# Reading a minibinder's interface with a wheat relative's KH domain

The most distinctive residue at this site is an arginine in a short loop flanked by glycines. It belongs to our target, a K Homology (KH) domain-containing protein from Aegilops tauschii subsp. strangulata. The binder is a helical minibinder of 93 residues.

Target sequence: VETVQPGTPVRSPANNDAQESHTIGVADEHIGAVVGRAGRNITEIIQQASGTRIKISDRGDFIPGTSDRKVTITGTSEAIQAAEAMIMQRVTASQER

Starting binder: SAAYEELDKEVAAMLAEELAAIMRGKPTLKRFIKVKNRVGEEYVERALRLGGKDEDAISEKAFSYFLDVLDAFQAGDEKKVAELIDYILVEAQ

Folding the sequences together gives this model.
Amino acid sequence: VETVQPGTPVRSPANNDAQESHTIGVADEHIGAVVGRAGRNITEIIQQASGTRIKISDRGDFIPGTSDRKVTITGTSEAIQAAEAMIMQRVTASQER
Amino acid sequence: SAAYEELDKEVAAMLAEELAAIMRGKPTLKRFIKVKNRVGEEYVERALRLGGKDEDAISEKAFSYFLDVLDAFQAGDEKKVAELIDYILVEAQ
């Protein structure tokens, strides 16, 4: 009898609003475009990607061997994906300038 | 440059004072963002007068602290918010 399912996935992801963290590297020269004038771009991202928290490493605090600042997004998987997409849209636009 | 560092510290102190005032009243995300926007525009205007060229420029110190304060506020950790505000006011000396 196959009565034991200890590995059965929990079917309540909404109840498991567990915060995940995802870190991306953004070249220091593009951080300004992500943040925007007076922080308007990043603030808009925070508001639109409801439930995310975004931290940007201090100037000079780079991923070793690079000039990339660490941008850490914390939230649900869906909110992280939305925030990352918006961040990368800004990075891409800055690179094409 | 010493002028940009001094401006950055001055703006961070301005932000911290305004956030502290919000905490004494009814703190909301909208009020935090409104203060950050006003203070941020002040920095941009002053930075441009110092010869800044990038309209995307921000006060890195002030904005980094704002993000830390916002994170603590959204977590409901008012003690941490107060600690962050006090830290920046002392450092701005």

All structures and binding effects here are computed rather than measured, so they may be mistaken.

The arginine is the target's R37, and R40, R53, R59 and R69 add more positive charge around the site. The binder's second and third helices face them, initially pairing E41 with R37 and R40, E60 with R59 and R69, and D71 with R53. Between these charges, binder F63 and L70 reach the target's I42 and I46, respectively. Each round makes replacements in the current lead, which begins as the starting binder.

## 1. I33E/A75I

The predicted change in binding for I33E/A75I is a decrease. Binder I33, in helix 2, lies against the target's T43 and Q47, while A75, in helix 3, only grazes R53. The variant has no reliable pose, so its contacts cannot be read. Putting a charge where a hydrocarbon side chain packed is a plausible cost, but A75I could contribute. Both are dropped.

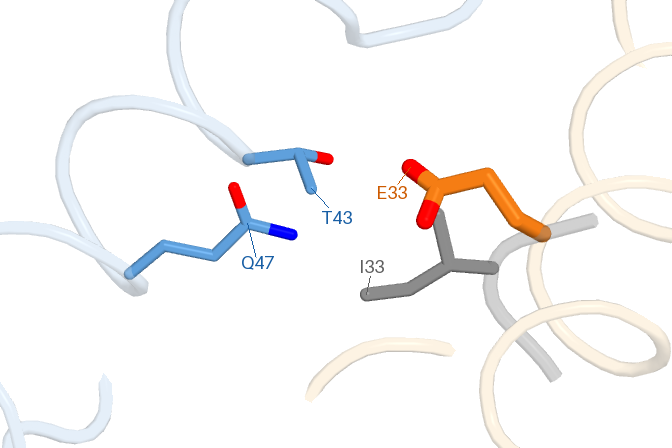
I33E beside target T43 and Q47, with the old side chain gray, the new one orange and target residues blue. Each close-up shows one of several predicted models, with close polar atoms joined by dashes; the discussion ignores those that don't recur across predictions.

## 2. I33M/D56N/L67E

After I33M/D56N/L67E, predicted affinity is much lower. Again the pose is uncertain. Methionine keeps binder position 33 nonpolar but changes its shape, D56N removes a negative charge near the target's R37, and L67E puts one near the target's hydrophobic I46 and I54. Any of these could hurt, and the starting binder remains the lead.

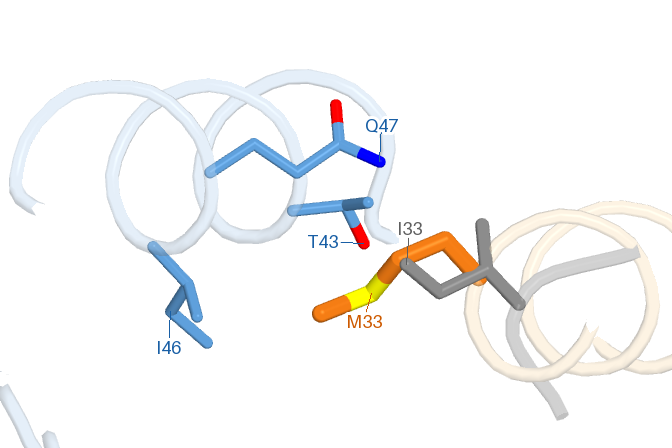
I33M with target T43, I46 and Q47.

## 3. Y4F

Following Y4F, modelled binding is essentially unaltered. This helix 1 position makes no steady target contact with or without its hydroxyl. Binder Q74 picks up packing against the target's R53, to no evident benefit, and Y4 stays.

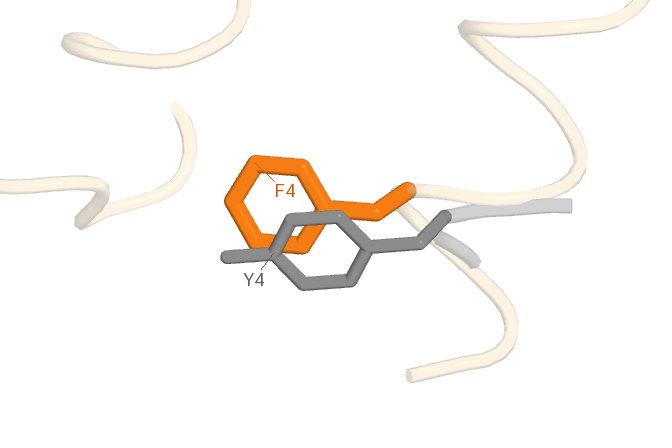
Y4F, with no target residue close enough to draw.

## 4. K36W/E45K

With K36W/E45K, the binder is predicted to hold the target more tightly. In helix 2, K36 hydrogen-bonds to the target's T43 and the backbone of A38 and G39; tryptophan keeps only the A38 bond. Position 45 makes no steady contact either way.

Elsewhere, binder V44 and I58 lose some packing, but E55 gains a backbone hydrogen bond with target R37, and Q74 engages T52 and R53. The gain may reflect this resettling, though neither replacement can be credited alone. The pair becomes the current lead.

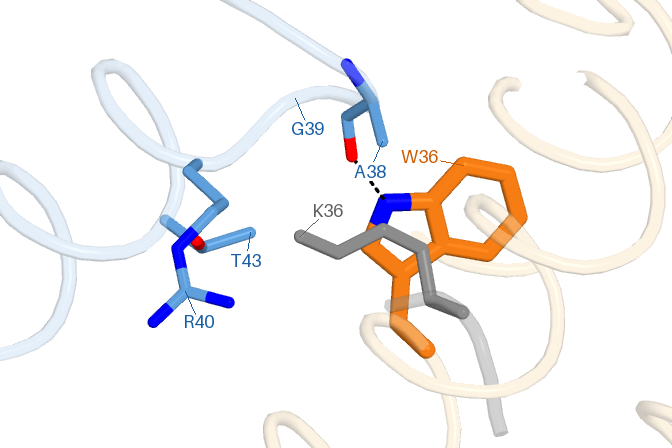
K36W near target A38, G39, R40 and T43.

## 5. E55M/Q74N

The computed effect of E55M/Q74N is a large decrease in binding. In the lead, these helix 3 residues hold different parts of the site: E55 forms a salt bridge with the target's R37, while Q74 bonds to the T52 backbone and rests on R53. Methionine cannot pair charges, and asparagine has a shorter reach. No dependable pose emerges to tell which matters more, and neither is kept.

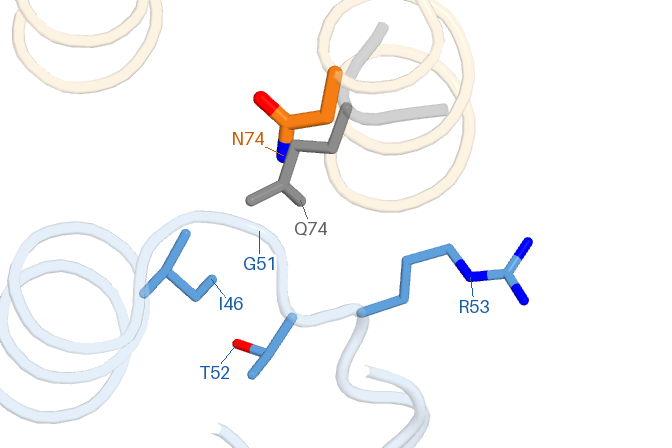
Q74N beside target I46, G51, T52 and R53.

## 6. E41Y

After E41Y, the expected affinity is lower. Binder E41 gives up its salt bridge with the target's R40, and the tyrosine merely brushes A38. Binder E55 also loses its backbone bond to R37, while L67 gains contact with target I56. This single replacement suggests that an acid suits the arginine-rich loop better than an aromatic ring does here. E41 stays.

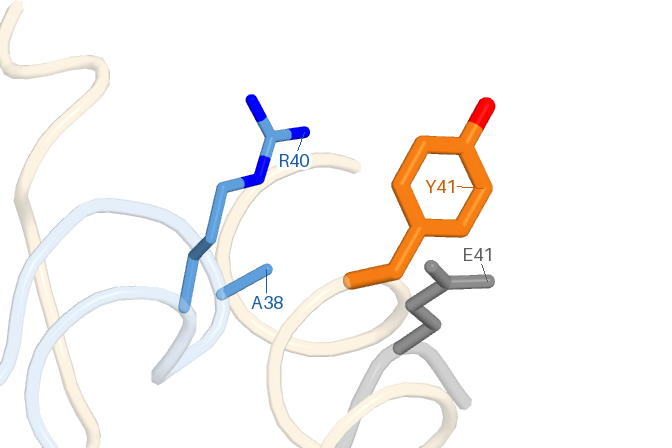
E41Y near target A38 and R40.

## 7. L67Y

Following L67Y, predicted binding is enhanced. Leucine at this helix 3 position hardly reaches the target's I46, I54 and K55, whereas tyrosine packs against I54 and K55. The longer, flat side chain probably fills space beside the target's strand.

Binder V44, E55 and D56 also gain packing around the glycine-flanked loop and the helix before it. Some contacts go, including the bridge from E41 to target R40, so that particular bridge seems dispensable. L67Y joins the lead.

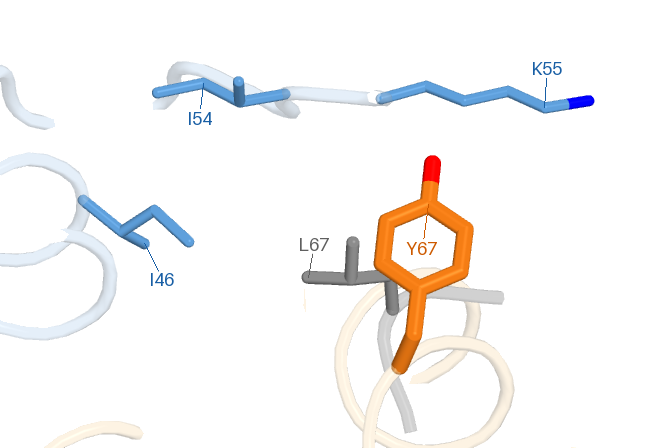
L67Y against target I46, I54 and K55.

## 8. E60R/D71Y

With E60R/D71Y, the binder is modelled as binding far more loosely. Binder E60 lies against the target's R59 and pairs with R69; arginine instead brings a like charge close to R59. Tyrosine at 71 still touches target R53 but cannot keep the aspartate's salt bridge. The pose shifts as well. Repulsion and lost charge pairing are likely causes, and both acids are retained.

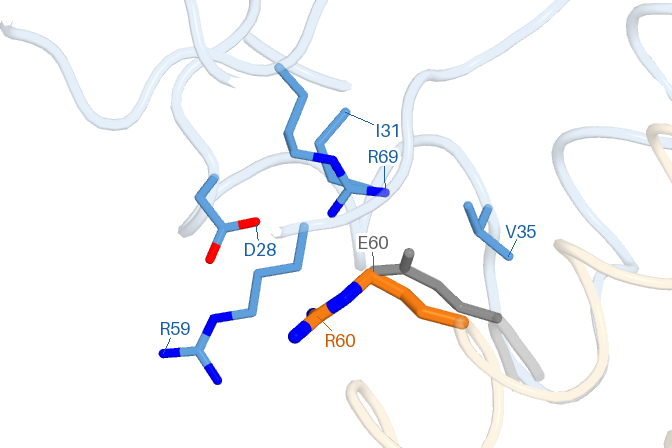
E60R among target D28, I31, V35, R59 and R69.

## 9. L15T/A62I/Q74E

For L15T/A62I/Q74E, the prediction is a large increase in binding. Binder position 15, in helix 1, stays clear of the target. Isoleucine at 62 reaches the target's A38, which alanine did not, while E74 gives up glutamine's contacts with T52 and R53.

Elsewhere, binder K30 meets target Q47, F63 exchanges T43 for I46, and E41 regains R40, although W36 loses its bond to A38. Better nonpolar packing is a reasonable explanation, but no replacement is isolated. All three enter the lead.

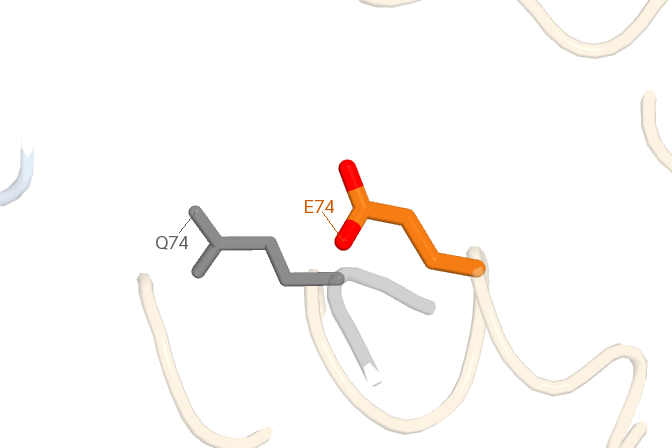
Q74E, with the old binder laid onto the new pose and no target residue close enough to draw.

## 10. Y67A/D71A

After Y67A/D71A, computed affinity is much lower. In the current lead, Y67 packs against the target's R53 and hydrogen-bonds to the I54 backbone, while D71 forms a salt bridge with R53. The alanines lose these interactions, and a new bridge from binder E74 to R53 does not compensate. Together with round 7, this suggests that gripping the strand matters. The lead is unchanged.

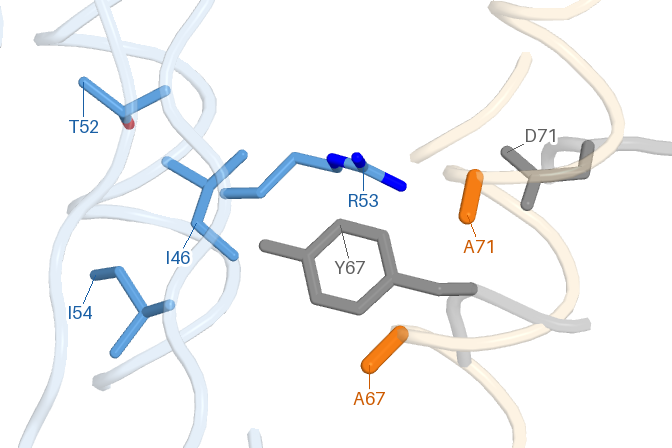
Y67A/D71A beside target I46, T52, R53 and I54.

## 11. I33F/E55Q

Following I33F/E55Q, predicted binding is sharply reduced. Binder F33 touches the same target residues as isoleucine, T43 and Q47, though nearby K30 loses Q47. Binder Q55 still hydrogen-bonds to R37 and packs against it, but without a charge. The lost salt bridge is a natural suspect, although the bulkier ring may also fit poorly. Both are discarded.

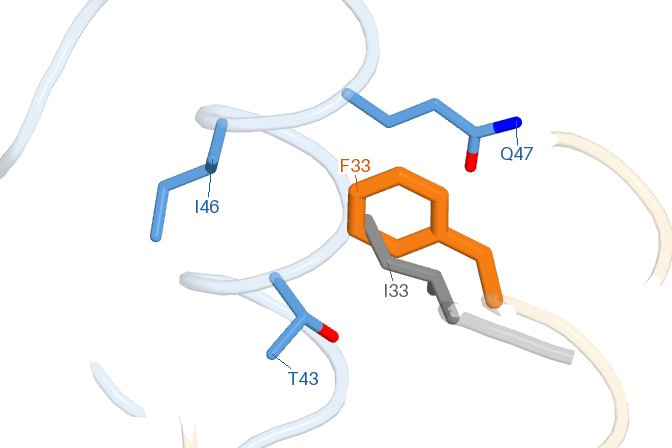
I33F against target T43, I46 and Q47.

## 12. N37I/S59M/I62L

With N37I/S59M/I62L, the binder is expected to bind much more weakly. Binder N37 hydrogen-bonds to the target's T43, and binder S59 to the backbone of A38. Their nonpolar successors lose those bonds, packing instead on target R40 and R37, respectively. Leucine at 62 scarcely reaches A38, and binder V44 loses it too. This region seems to need specific hydrogen bonds and a close fit, so none is carried forward.

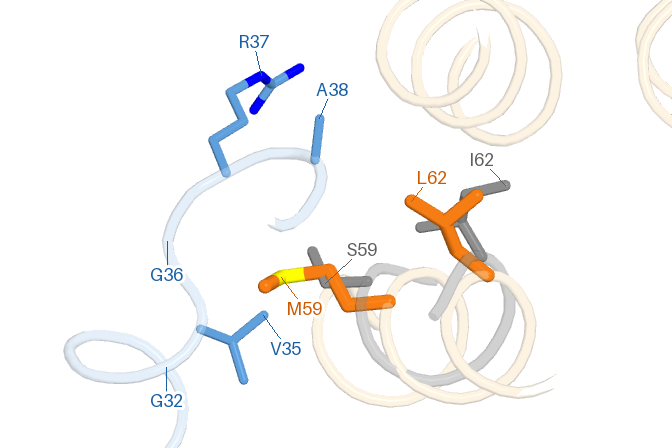
S59M/I62L near target G32, V35, G36, R37 and A38, with the old binder laid onto the new pose.

## 13. K30M

The modelled change in binding for K30M is negligible. Lysine and methionine both lie against the target's Q47, suggesting that this helix 2 contact needs no charge. Binder E41 loses its bridge to R40 without apparent cost. The lead keeps K30.

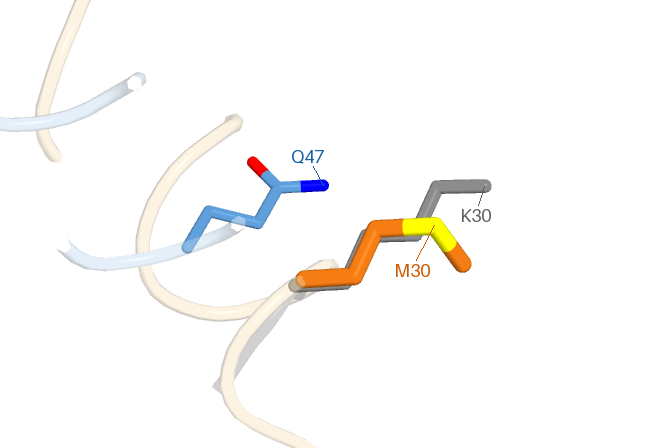
K30M beside target Q47.

## 14. E55D/E60L/F66R

After E55D/E60L/F66R, predicted affinity is far lower. There is no trustworthy pose, so only the old contacts can guide us. E55D shortens the acid that reaches target R37, E60L removes the partner of R69, and F66R substitutes a charge for a ring packed against T43 and I46. Each is a plausible liability, and all are rejected.

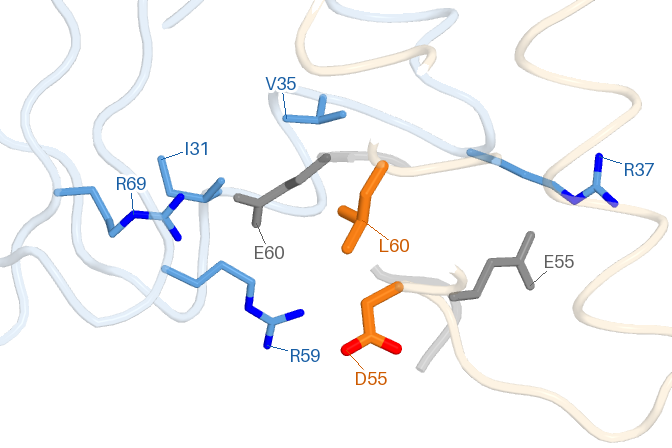
E60L and E55D near target I31, V35, R37, R59 and R69, with the variant laid onto the earlier design's pose.

## 15. V44W

Following V44W, computed binding is about the same. Valine in helix 2 touches the target's A38, and tryptophan reaches R37 as well. Binder S59 also gains a hydrogen bond to the G36 backbone. The contacts do not explain why these additions bring no gain. V44 stays.

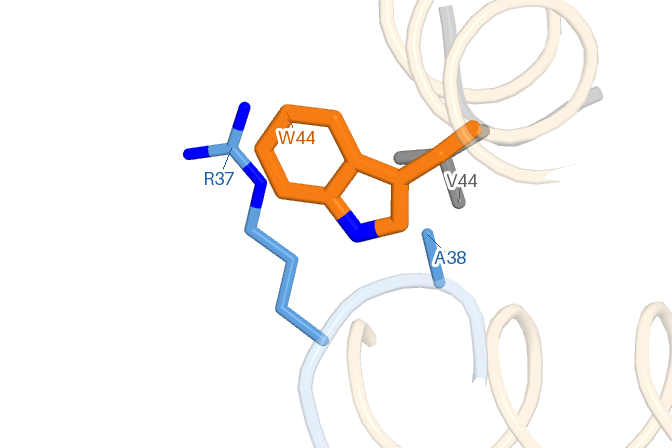
V44W against target R37 and A38.

## 16. L29V/I62F/F63Y

With L29V/I62F/F63Y, the binder is predicted to bind much like the current lead. Shortening binder L29 loses the target's I46 and S50, while F62 keeps A38. Y63 preserves packing on I42 and I46 and adds a hydrogen bond to the I54 backbone. Gains and losses may cancel, or each may be minor. The lead stands.

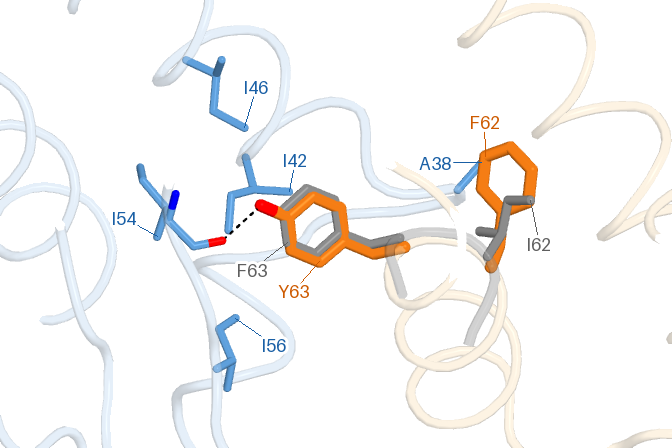
F63Y and I62F among target A38, I42, I46, I54 and I56.

## What this target wants from a binder

The best design is the round 9 lead, carrying L15T/K36W/E45K/A62I/L67Y/Q74E. It has a confidently modelled interface and is predicted to bind far better than the start.

Final binder: SAAYEELDKEVAAMTAEELAAIMRGKPTLKRFIKVWNRVGEEYVKRALRLGGKDEDAISEKIFSYFYDVLDAFEAGDEKKVAELIDYILVEAQ

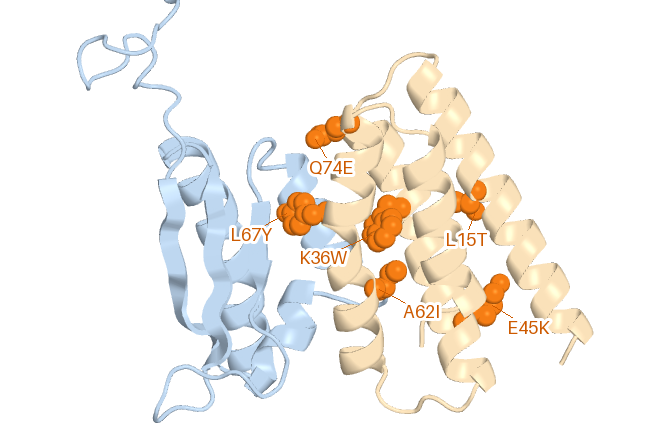
The final complex, with the target pale blue, the binder pale orange and side chains that differ from the start as orange spheres.

The predictions favor a nonpolar center bordered by acids. Binder I33, F63 and F66 cover the target's helix around I42, T43, I46 and Q47, while I62 meets A38. Tyrosine at 67, the only gain traced to a single replacement, packs along the strand and bonds to its backbone. Around these, binder E41 and E55 face target R37 and R40, E60 faces R59 and R69, and D71 faces R53. Small polar residues at binder positions 37 and 59 supply hydrogen bonds to T43 and A38.

The predictions argue against removing those acids, adding charge to the nonpolar center, changing I33, or making the small hydrogen-bonding residues hydrophobic, though most of that evidence comes from combined replacements. Binder positions 4, 30 and 44 tolerate the alternatives tried, and extra bulk appears useful only where it improves the fit.